# Refining a minibinder against alkyl hydroperoxide reductase E

The target is alkyl hydroperoxide reductase E, a peroxide-reducing enzyme from Actinomycetes.

Target sequence: MTLEVATQAPDFTLKDQNNEEITLSSLRGEKNVLVVFYPLAFSGICTGELDALRDDLDQFQNADVQVVAVSVDSGFTLKAWSEQQGYDFPLLSDFWPHGRVASDYGVFNDKAGIANRGTFLVDTDGIIRFAEMKQPGEPRDQDAWKQALATLPA

The starting design is a helical minibinder of 80 residues: SEERKEWLIYIKEQFKEAKKKLKKMEKEGKYDKEKIKKLLKRIEKFEKMLKKDPNGNFSEETKLEMEGLIRKVRLFFAEN

Predicted structure:
């Protein structure tokens, strides 16, 4: 079941492509977090989405907002992909236990063993302010993310 | 070494579950049988490699190839 707006976001600690840990709860009181789940590295739609995010990153990530992208790919795969595509935002590995964080957020696709295209905006209190889920074959509209960010308190 | 142990557990489990699901799909007969057979053959080749090296001392290239196969299988599952 996909998580609802106004509920507490499940905590996680995951490593990014540079083997650095990010713990969601450590950002409470500091930053809002845009959590972008996606199915797989090196796939066409995922590459298109993350390329667009990369090219327009300053509209999503700043002193008050951290962007993180999450998939079941290993750190090895994410490092190779991020170097190839020039992704500077954290790509978090939900590799082990497989898909545990995606499952906690209700976006794990049991049929295929990957994350669906789930997007969550978590505020500085750890509360979900925006929640979205699309199927693996359905690209997301990133203007919806910009609109969600505009709703955050100043 | 801790990361290598976690990777080994993951990759073995993923191949095991992928093979189980692919065999079920093959038996149902509703899917691309030729693609299923190719995927199964590749999985079984890597499973033999994993048995021969229980410590997981594979090159980065080999690890990426194993993970690449898992991605292909998962994409196949997502499309069907």
């Amino acid at each position: 079941m996909t998580l609802e707006v106004a509920t507490q976001a499940p905590d996680f600690t995951l490593k990014d492509q540079n083997n650095e840990e990010i713990t969601l709860s450590s950002l409470r009181g500091e930053k809002n977090v845009l959590v972008v789940f996606y199915p797989l590295a090196f796939s066409g739609i995922c590459t298109g989405e993350l390329d667009a995010l990369r090219d327009d990153l300053d509209q999503f990530q700043n002193a008050d907002v951290q962007v993180v992208a999450v998939s079941v790919d290993s750190g090895f795969t994410l490092k190779a992909w991020s170097e190839q595509q020039g992704y500077d935002f954290p790509l978090l590995s939900d590799f082990w236990p497989h898909g545990r964080v995606a499952s906690d957020y209700g976006v794990f696709n049991d049929k295929a063993g990957i994350a669906n295209r789930g997007t969550f905006l978590v505020d500085t209190d750890g509360i979900i302010r925006f929640a979205e889920m699309k199927q693996p074959g359905e690209p997301r509209d990133q203007d919806a993310w910009k609109q969600a960010l505009a709703t955050l308190p100043a | 070494s801790e990361e290598r142990k976690e990777w080994l557990i993951y990759i073995k489990e993923q191949f095991k579950e992928a093979k189980k699901k692919l065999k079920k799909m093959e038996k149902e007969g509703k899917y691309d049988k030729e693609k299923i057979k190719k995927l199964l053959k590749r999985i079984e080749k890597f499973e033999k490699m994993l048995k021969k090296d229980p410590n997981g001392n594979f090159s980065e290239e080999t690890k990426l190839e194993m993970e690449g196969l898992i991605r292909k299988v998962r994409l196949f599952f997502a499309e069907n």

The site on the target consists mostly of loops, which carry L40 and F42, the aromatic residues F95, W96 and H98, and the stretch from D110 to I114. Another target loop ends at S74 and leads into a helix bearing F76, T77 and A80. The binder faces this surface with its helices 1 and 3.

Nothing here is measured in a lab: every structure and every outcome is a computed prediction. Each candidate is made from, and compared with, the best design so far, called the template.

## Helix 3 and the target's helix

The first candidate combines Q14R in helix 1 with E67D in helix 3, and predicted affinity is about the same. The binder's residue 14 only grazes the target's H98, whether as glutamine or arginine. Aspartate at 67 is one carbon shorter than glutamate, yet it makes the same hydrogen bonds to the target's S74 and T77. The starting design remains the template.

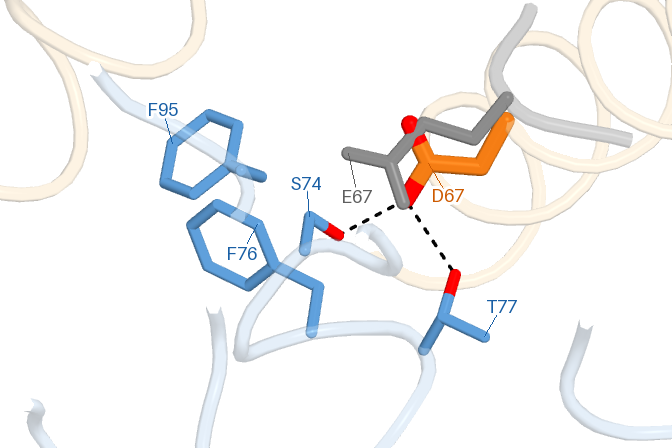
E67D beside the target's S74, F76, T77 and F95, with the old side chain in gray, the new one in orange and target residues in blue. Only one of the repeated predictions is pictured each time, with dashes for its possible hydrogen bonds; the text goes by what most predictions agree on, which may be fewer bonds.

K63N, in helix 3, is predicted to impair binding. The lysine lies against the target's F76, while the asparagine variant cannot be placed with confidence. Lysine has a long hydrocarbon stem that can cover an aromatic ring, and a short polar side chain probably cannot replace it. The edit is dropped.

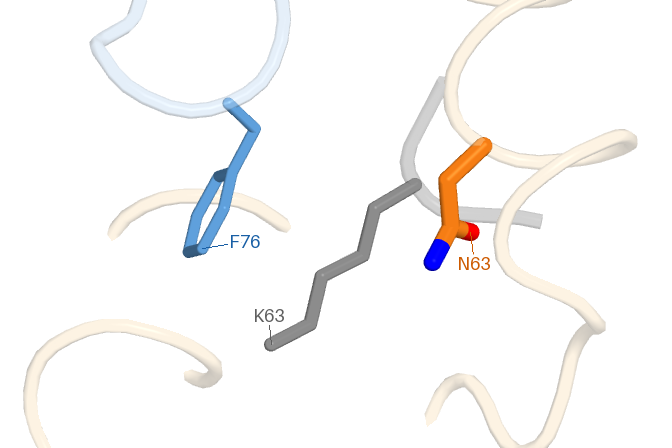
K63N next to the target's F76.

The next candidate pairs K63I with F77W, both in helix 3, and is predicted to bind better. Isoleucine keeps the contact with the target's F76, and tryptophan rests on the target's A112 as phenylalanine does. Elsewhere, the binder's Y10 gains a hydrogen bond to the target's H98, and the binder's I9 leaves the target's W96. A benefit from nonpolar surface at 63 would fit the K63N result, but neither edit is tested alone. Both enter the template.

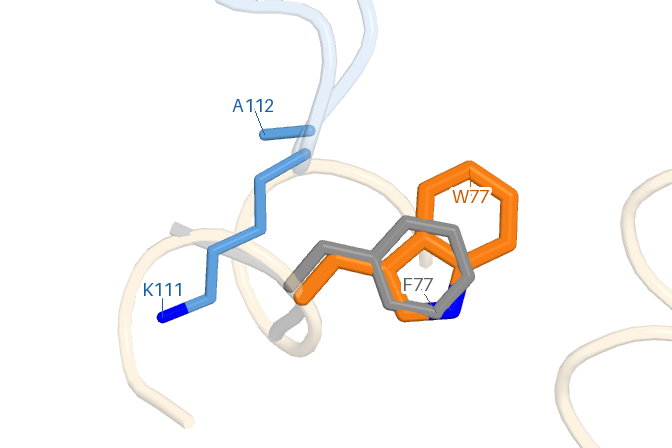
F77W beside the target's K111 and A112.

## The charged middle of helix 3

R71L brings a large predicted loss. In the template, this arginine lies across the target's L40 and F42 and forms a hydrogen bond with its T77. The leucine variant has no reliable modelled position. Leucine might seem suited to two hydrophobic neighbours, but it lacks arginine's reach and polar tip, either of which may matter. The template keeps R71.

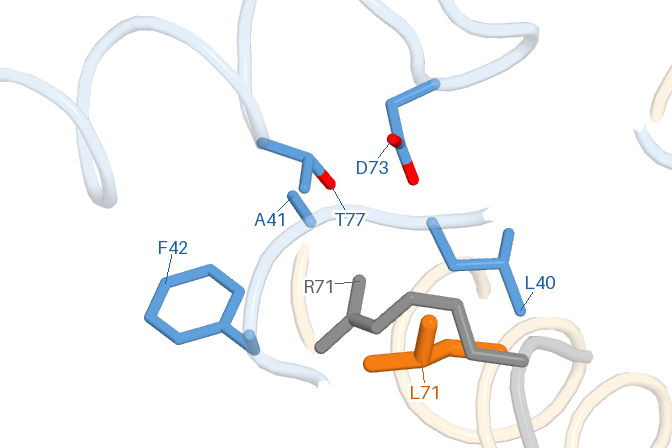
R71L among the target's L40, F42, D73 and T77.

With E67H, predicted affinity is far lower. Glutamate hydrogen-bonds to the target's S74 and T77, whereas the histidine variant's placement is uncertain. Serine and threonine are good hydrogen-bond donors for a carboxylate, and a bulkier, mostly neutral ring is probably a poor substitute. The edit is discarded.

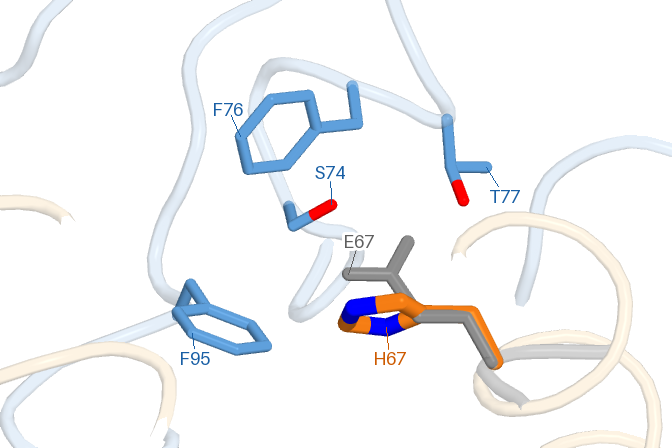
E67H laid onto the earlier design's pose, near the target's S74, F76 and T77.

Together, K21Q in helix 1 and R74A in helix 3 underperform badly in silico. The template's K21 hydrogen-bonds to the backbone of the target's K111. The binder's R74 bonds to the target's H98 and to the backbone of its A112 and G113, while leaning on its G113 and I114. No dependable arrangement emerges for the variant. Alanine cannot supply those side-chain bonds, which makes R74A a plausible cause, although K21Q may contribute. Neither is kept.

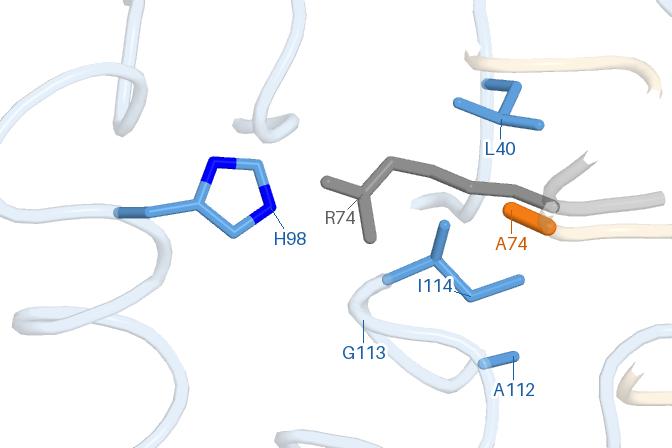
R74A with the target's H98, A112, G113 and I114.

E67L is predicted to bind far worse, and the glutamate stays. Leucine has no side-chain oxygen to accept hydrogen bonds from the target's S74 and T77, and the complex is again too uncertain to read. Taken with E67H, this suggests that the spot calls for a carboxylate, even with aromatic target residues close by.

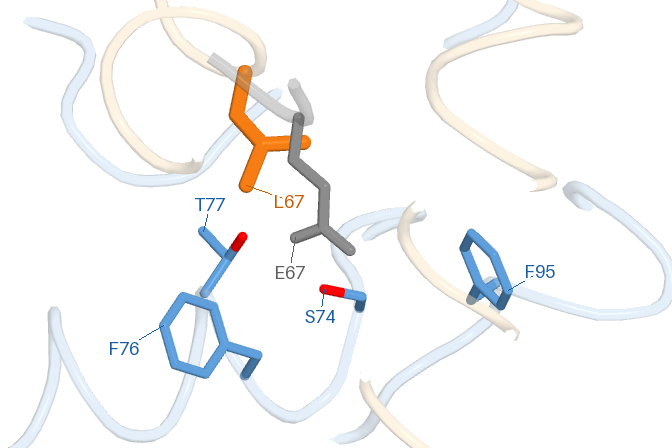
E67L facing the target's S74, F76, T77 and F95.

Putting aromatic rings at both arginine positions, with R71W and R74Y, lowers predicted affinity sharply. The arginines span the target from L40, F42 and T77 to H98 and the loop around G113, and no trustworthy contacts can be assigned to their replacements. Rigid rings may fit poorly where flexible, positively charged chains lie, though the two edits cannot be judged separately. The template is unchanged.

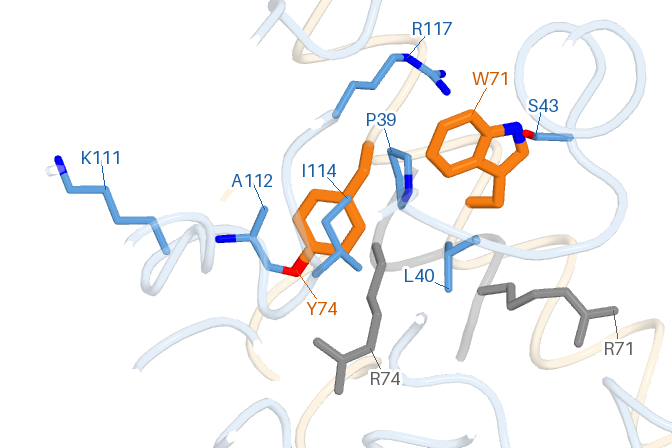
R71W and R74Y near the target's L40, S43, A112 and I114.

## Where both helices meet the aromatic loop

E6M, in helix 1, leaves predicted affinity essentially unchanged. Glutamate only brushes the target's W96, whereas methionine settles against it. A sulfur-containing chain is a natural partner for an indole ring, but an added contact need not bring a net benefit. The edit is not carried forward.

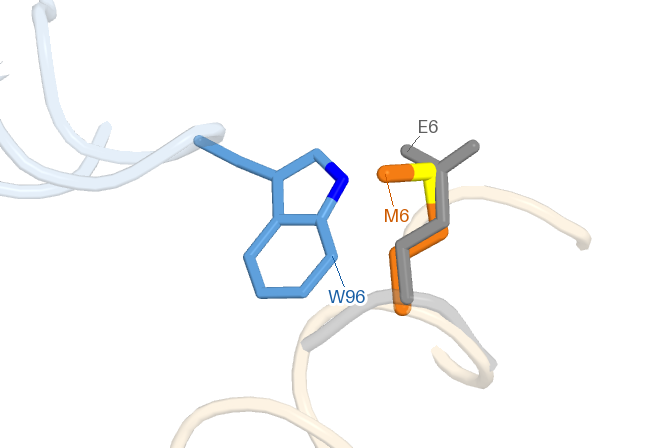
E6M beside the target's W96.

A candidate with Y10A in helix 1 and R71F in helix 3 shows a predicted loss. Alanine still touches the target's F95 and W96 but gives up tyrosine's packing and hydrogen bond with its H98. Phenylalanine keeps the target's L40 and picks up its S43, while losing its F42 and the bond to its T77. The binder's I9 and E13 now reach the target's W96, and the binder's Q14 reaches the target's F95, apparently without making up the difference. Either edit could be responsible, and both are dropped.

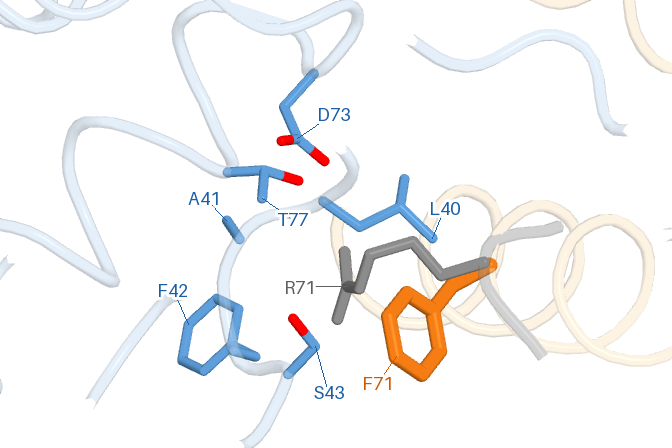
R71F among the target's L40, F42, S43 and T77.

E3M in helix 1 and R74K in helix 3 together perform about as well as the template in silico. The binder's residue 3 trades a faint contact with the target's N19 for one with its F95. Lysine preserves much of arginine's role, bonding to the target's H98 and G113 backbone and lying along its L40 and I114. The binder's L75 also meets the target's S43, while the binder's R71 loses its bond to the target's T77. Another long, positive side chain thus seems tolerable at 74, but neither edit is adopted.

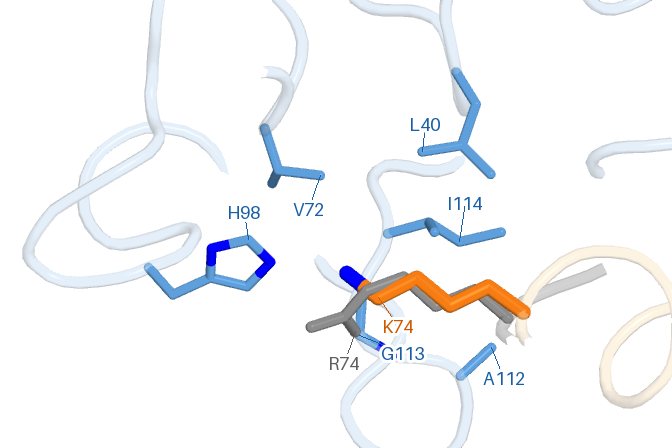
R74K with the target's L40, H98, G113 and I114.

## Around the target's S74, F76 and H98

E67D, now made alone, gives a large predicted gain and joins the template. Aspartate hydrogen-bonds to the target's S74 and T77, just as glutamate does. The differences lie elsewhere: the binder's E3 and I9 gain contacts with the target's F76 and W96, respectively, while the binder's Y10 and L64 lose theirs with the target's H98 and T77. The shorter acid may seat the binder differently while preserving its hydrogen bonds.

The first candidate contains this same edit with no net effect, but there it comes with Q14R and without K63I and F77W. An edit's value can evidently depend on the surrounding sequence.

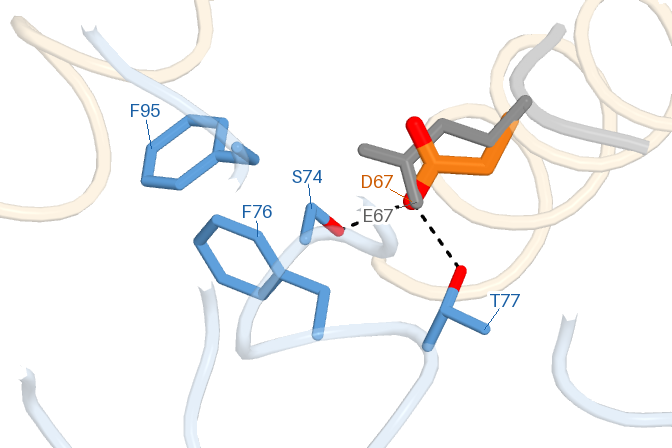
E67D facing the target's S74, F76, T77 and F95.

Q14R on its own makes no appreciable difference to predicted affinity. Both side chains rest against the target's H98, so the added charge finds no new partner, and glutamine stays. This weakens the idea that Q14R simply cancels the benefit of E67D in the first candidate, although the templates differ. The contacts do not settle the matter.

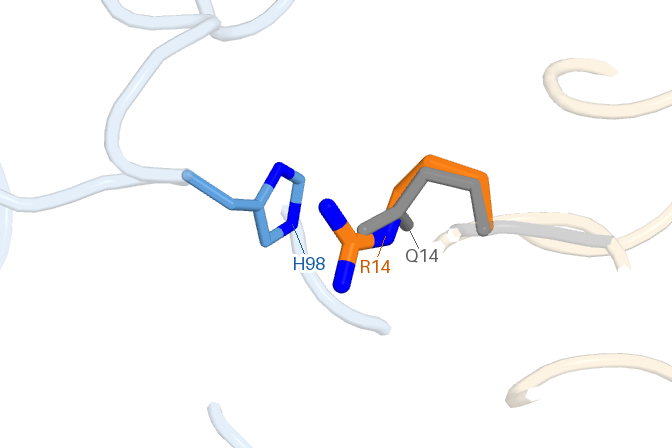
Q14R next to the target's H98.

The pairing of E3L in helix 1 with W77I in helix 3 is predicted to improve binding. Glutamate at 3 touches the target's F76, and leucine engages both that ring and the target's F95. Isoleucine at 77 keeps tryptophan's contact with the target's A112 and adds its K111. New hydrogen bonds also link the binder's Q14 to the target's H98, and the binder's K21 to the backbone of the target's D110. Leucine is a sensible match for two phenyl rings, but the credit belongs to the pair, and both edits pass into the template.

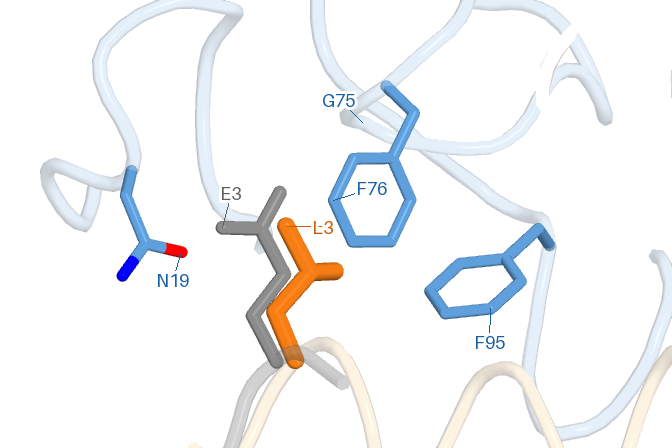
E3L near the target's N19, G75, F76 and F95.

## The end of helix 3 and the binder's loops

Predicted affinity is lower with R74I and N80L, the latter at the binder's C-terminus. Isoleucine retains arginine's packing against the target's L40 and I114 but cannot hydrogen-bond to its H98. Leucine at 80 meets the target's P136, where asparagine only skims the target's K111. The binder's W7, Y10 and L64 gain contacts, while its E13 and Q14 let go of the target's W96 and H98. Losing the hydrogen bonds to that histidine may outweigh the added packing, though an effect of N80L cannot be excluded. Both edits are set aside.

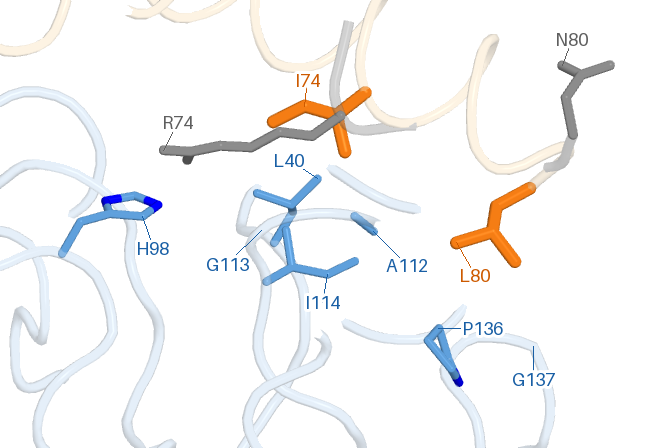
R74I and N80L with the target's L40, H98, I114 and P136.

The candidate carrying L3W and R74Q is predicted to bind far worse. Its placement is too doubtful to show what becomes of the contacts with the target's F76 and F95, or with its L40, H98 and I114. Tryptophan may be too large for the space leucine fills, and glutamine, though able to hydrogen-bond, lacks arginine's length and charge. Either could explain the result, and the template stands.

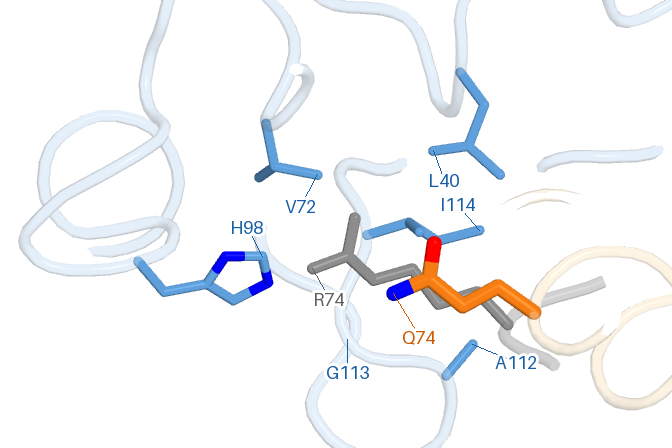
R74Q among the target's L40, H98, G113 and I114.

N55K, in a binder loop, is neutral in silico. Neither asparagine nor lysine makes a lasting contact with the target, so the extra charge presumably has little to act on. The edit is not kept.

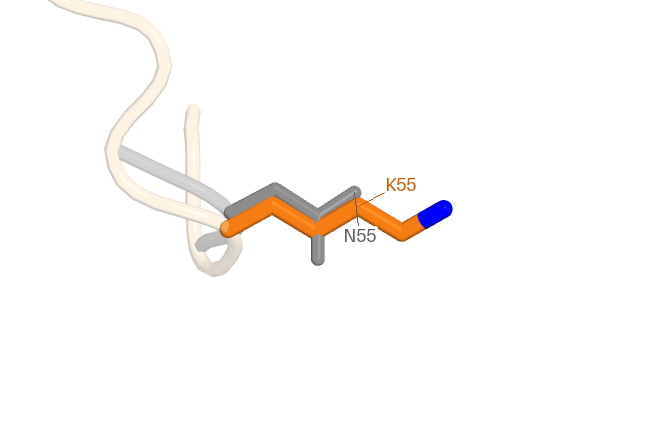
N55K, with no target residue close enough to be drawn.

## What the target asks of a binder

The best design overall carries E3L, K63I, E67D and F77I, the last reached by way of tryptophan. Its predicted affinity is far higher than that of the starting design, and its interface is modelled with confidence.

Final sequence: SELRKEWLIYIKEQFKEAKKKLKKMEKEGKYDKEKIKKLLKRIEKFEKMLKKDPNGNFSEETILEMDGLIRKVRLFIAEN

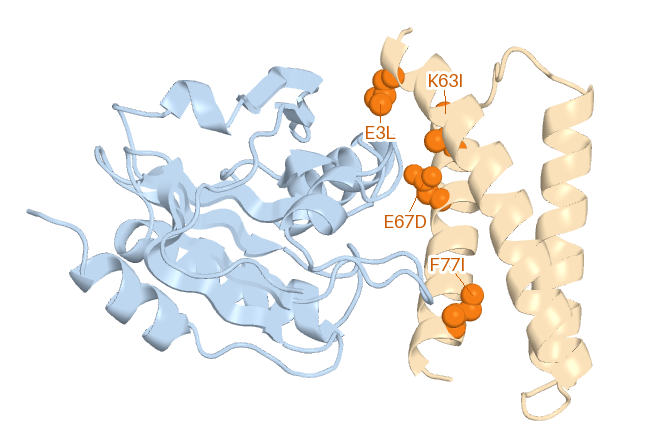
The whole final complex, with the target in pale blue, the binder in pale orange and the side chains that differ from the start as orange spheres.

The predictions favor a set of charged side chains in the middle of the binder's helix 3. Position 67 calls for an acid to hydrogen-bond with the target's S74 and T77, preferably aspartate once the rest of the helix suits it. At 71, arginine against the target's L40 and F42 fares best. Position 74 favors a long, positive chain that lies on the target's I114 and bonds to its H98, either arginine or, on the evidence of one paired edit, lysine.

Around these, the predictions favor medium-sized nonpolar residues, although each arrives as part of a pair. Leucine at 3 and isoleucine at 63 share the target's F76, and isoleucine at 77 meets its K111 and A112. In helix 1, the binder's E6, I9, Y10 and E13 cover the target's W96, while the binder's Q14 and K21 add hydrogen bonds.

The predictions argue against histidine or leucine at 67, leucine at 71 and asparagine at 63. Candidates with an aromatic ring at 71 or an uncharged residue at 74 also all underperform in silico, though always with a second edit present. Extra packing seems most useful when the charged side chains of helix 3 keep their places on the target.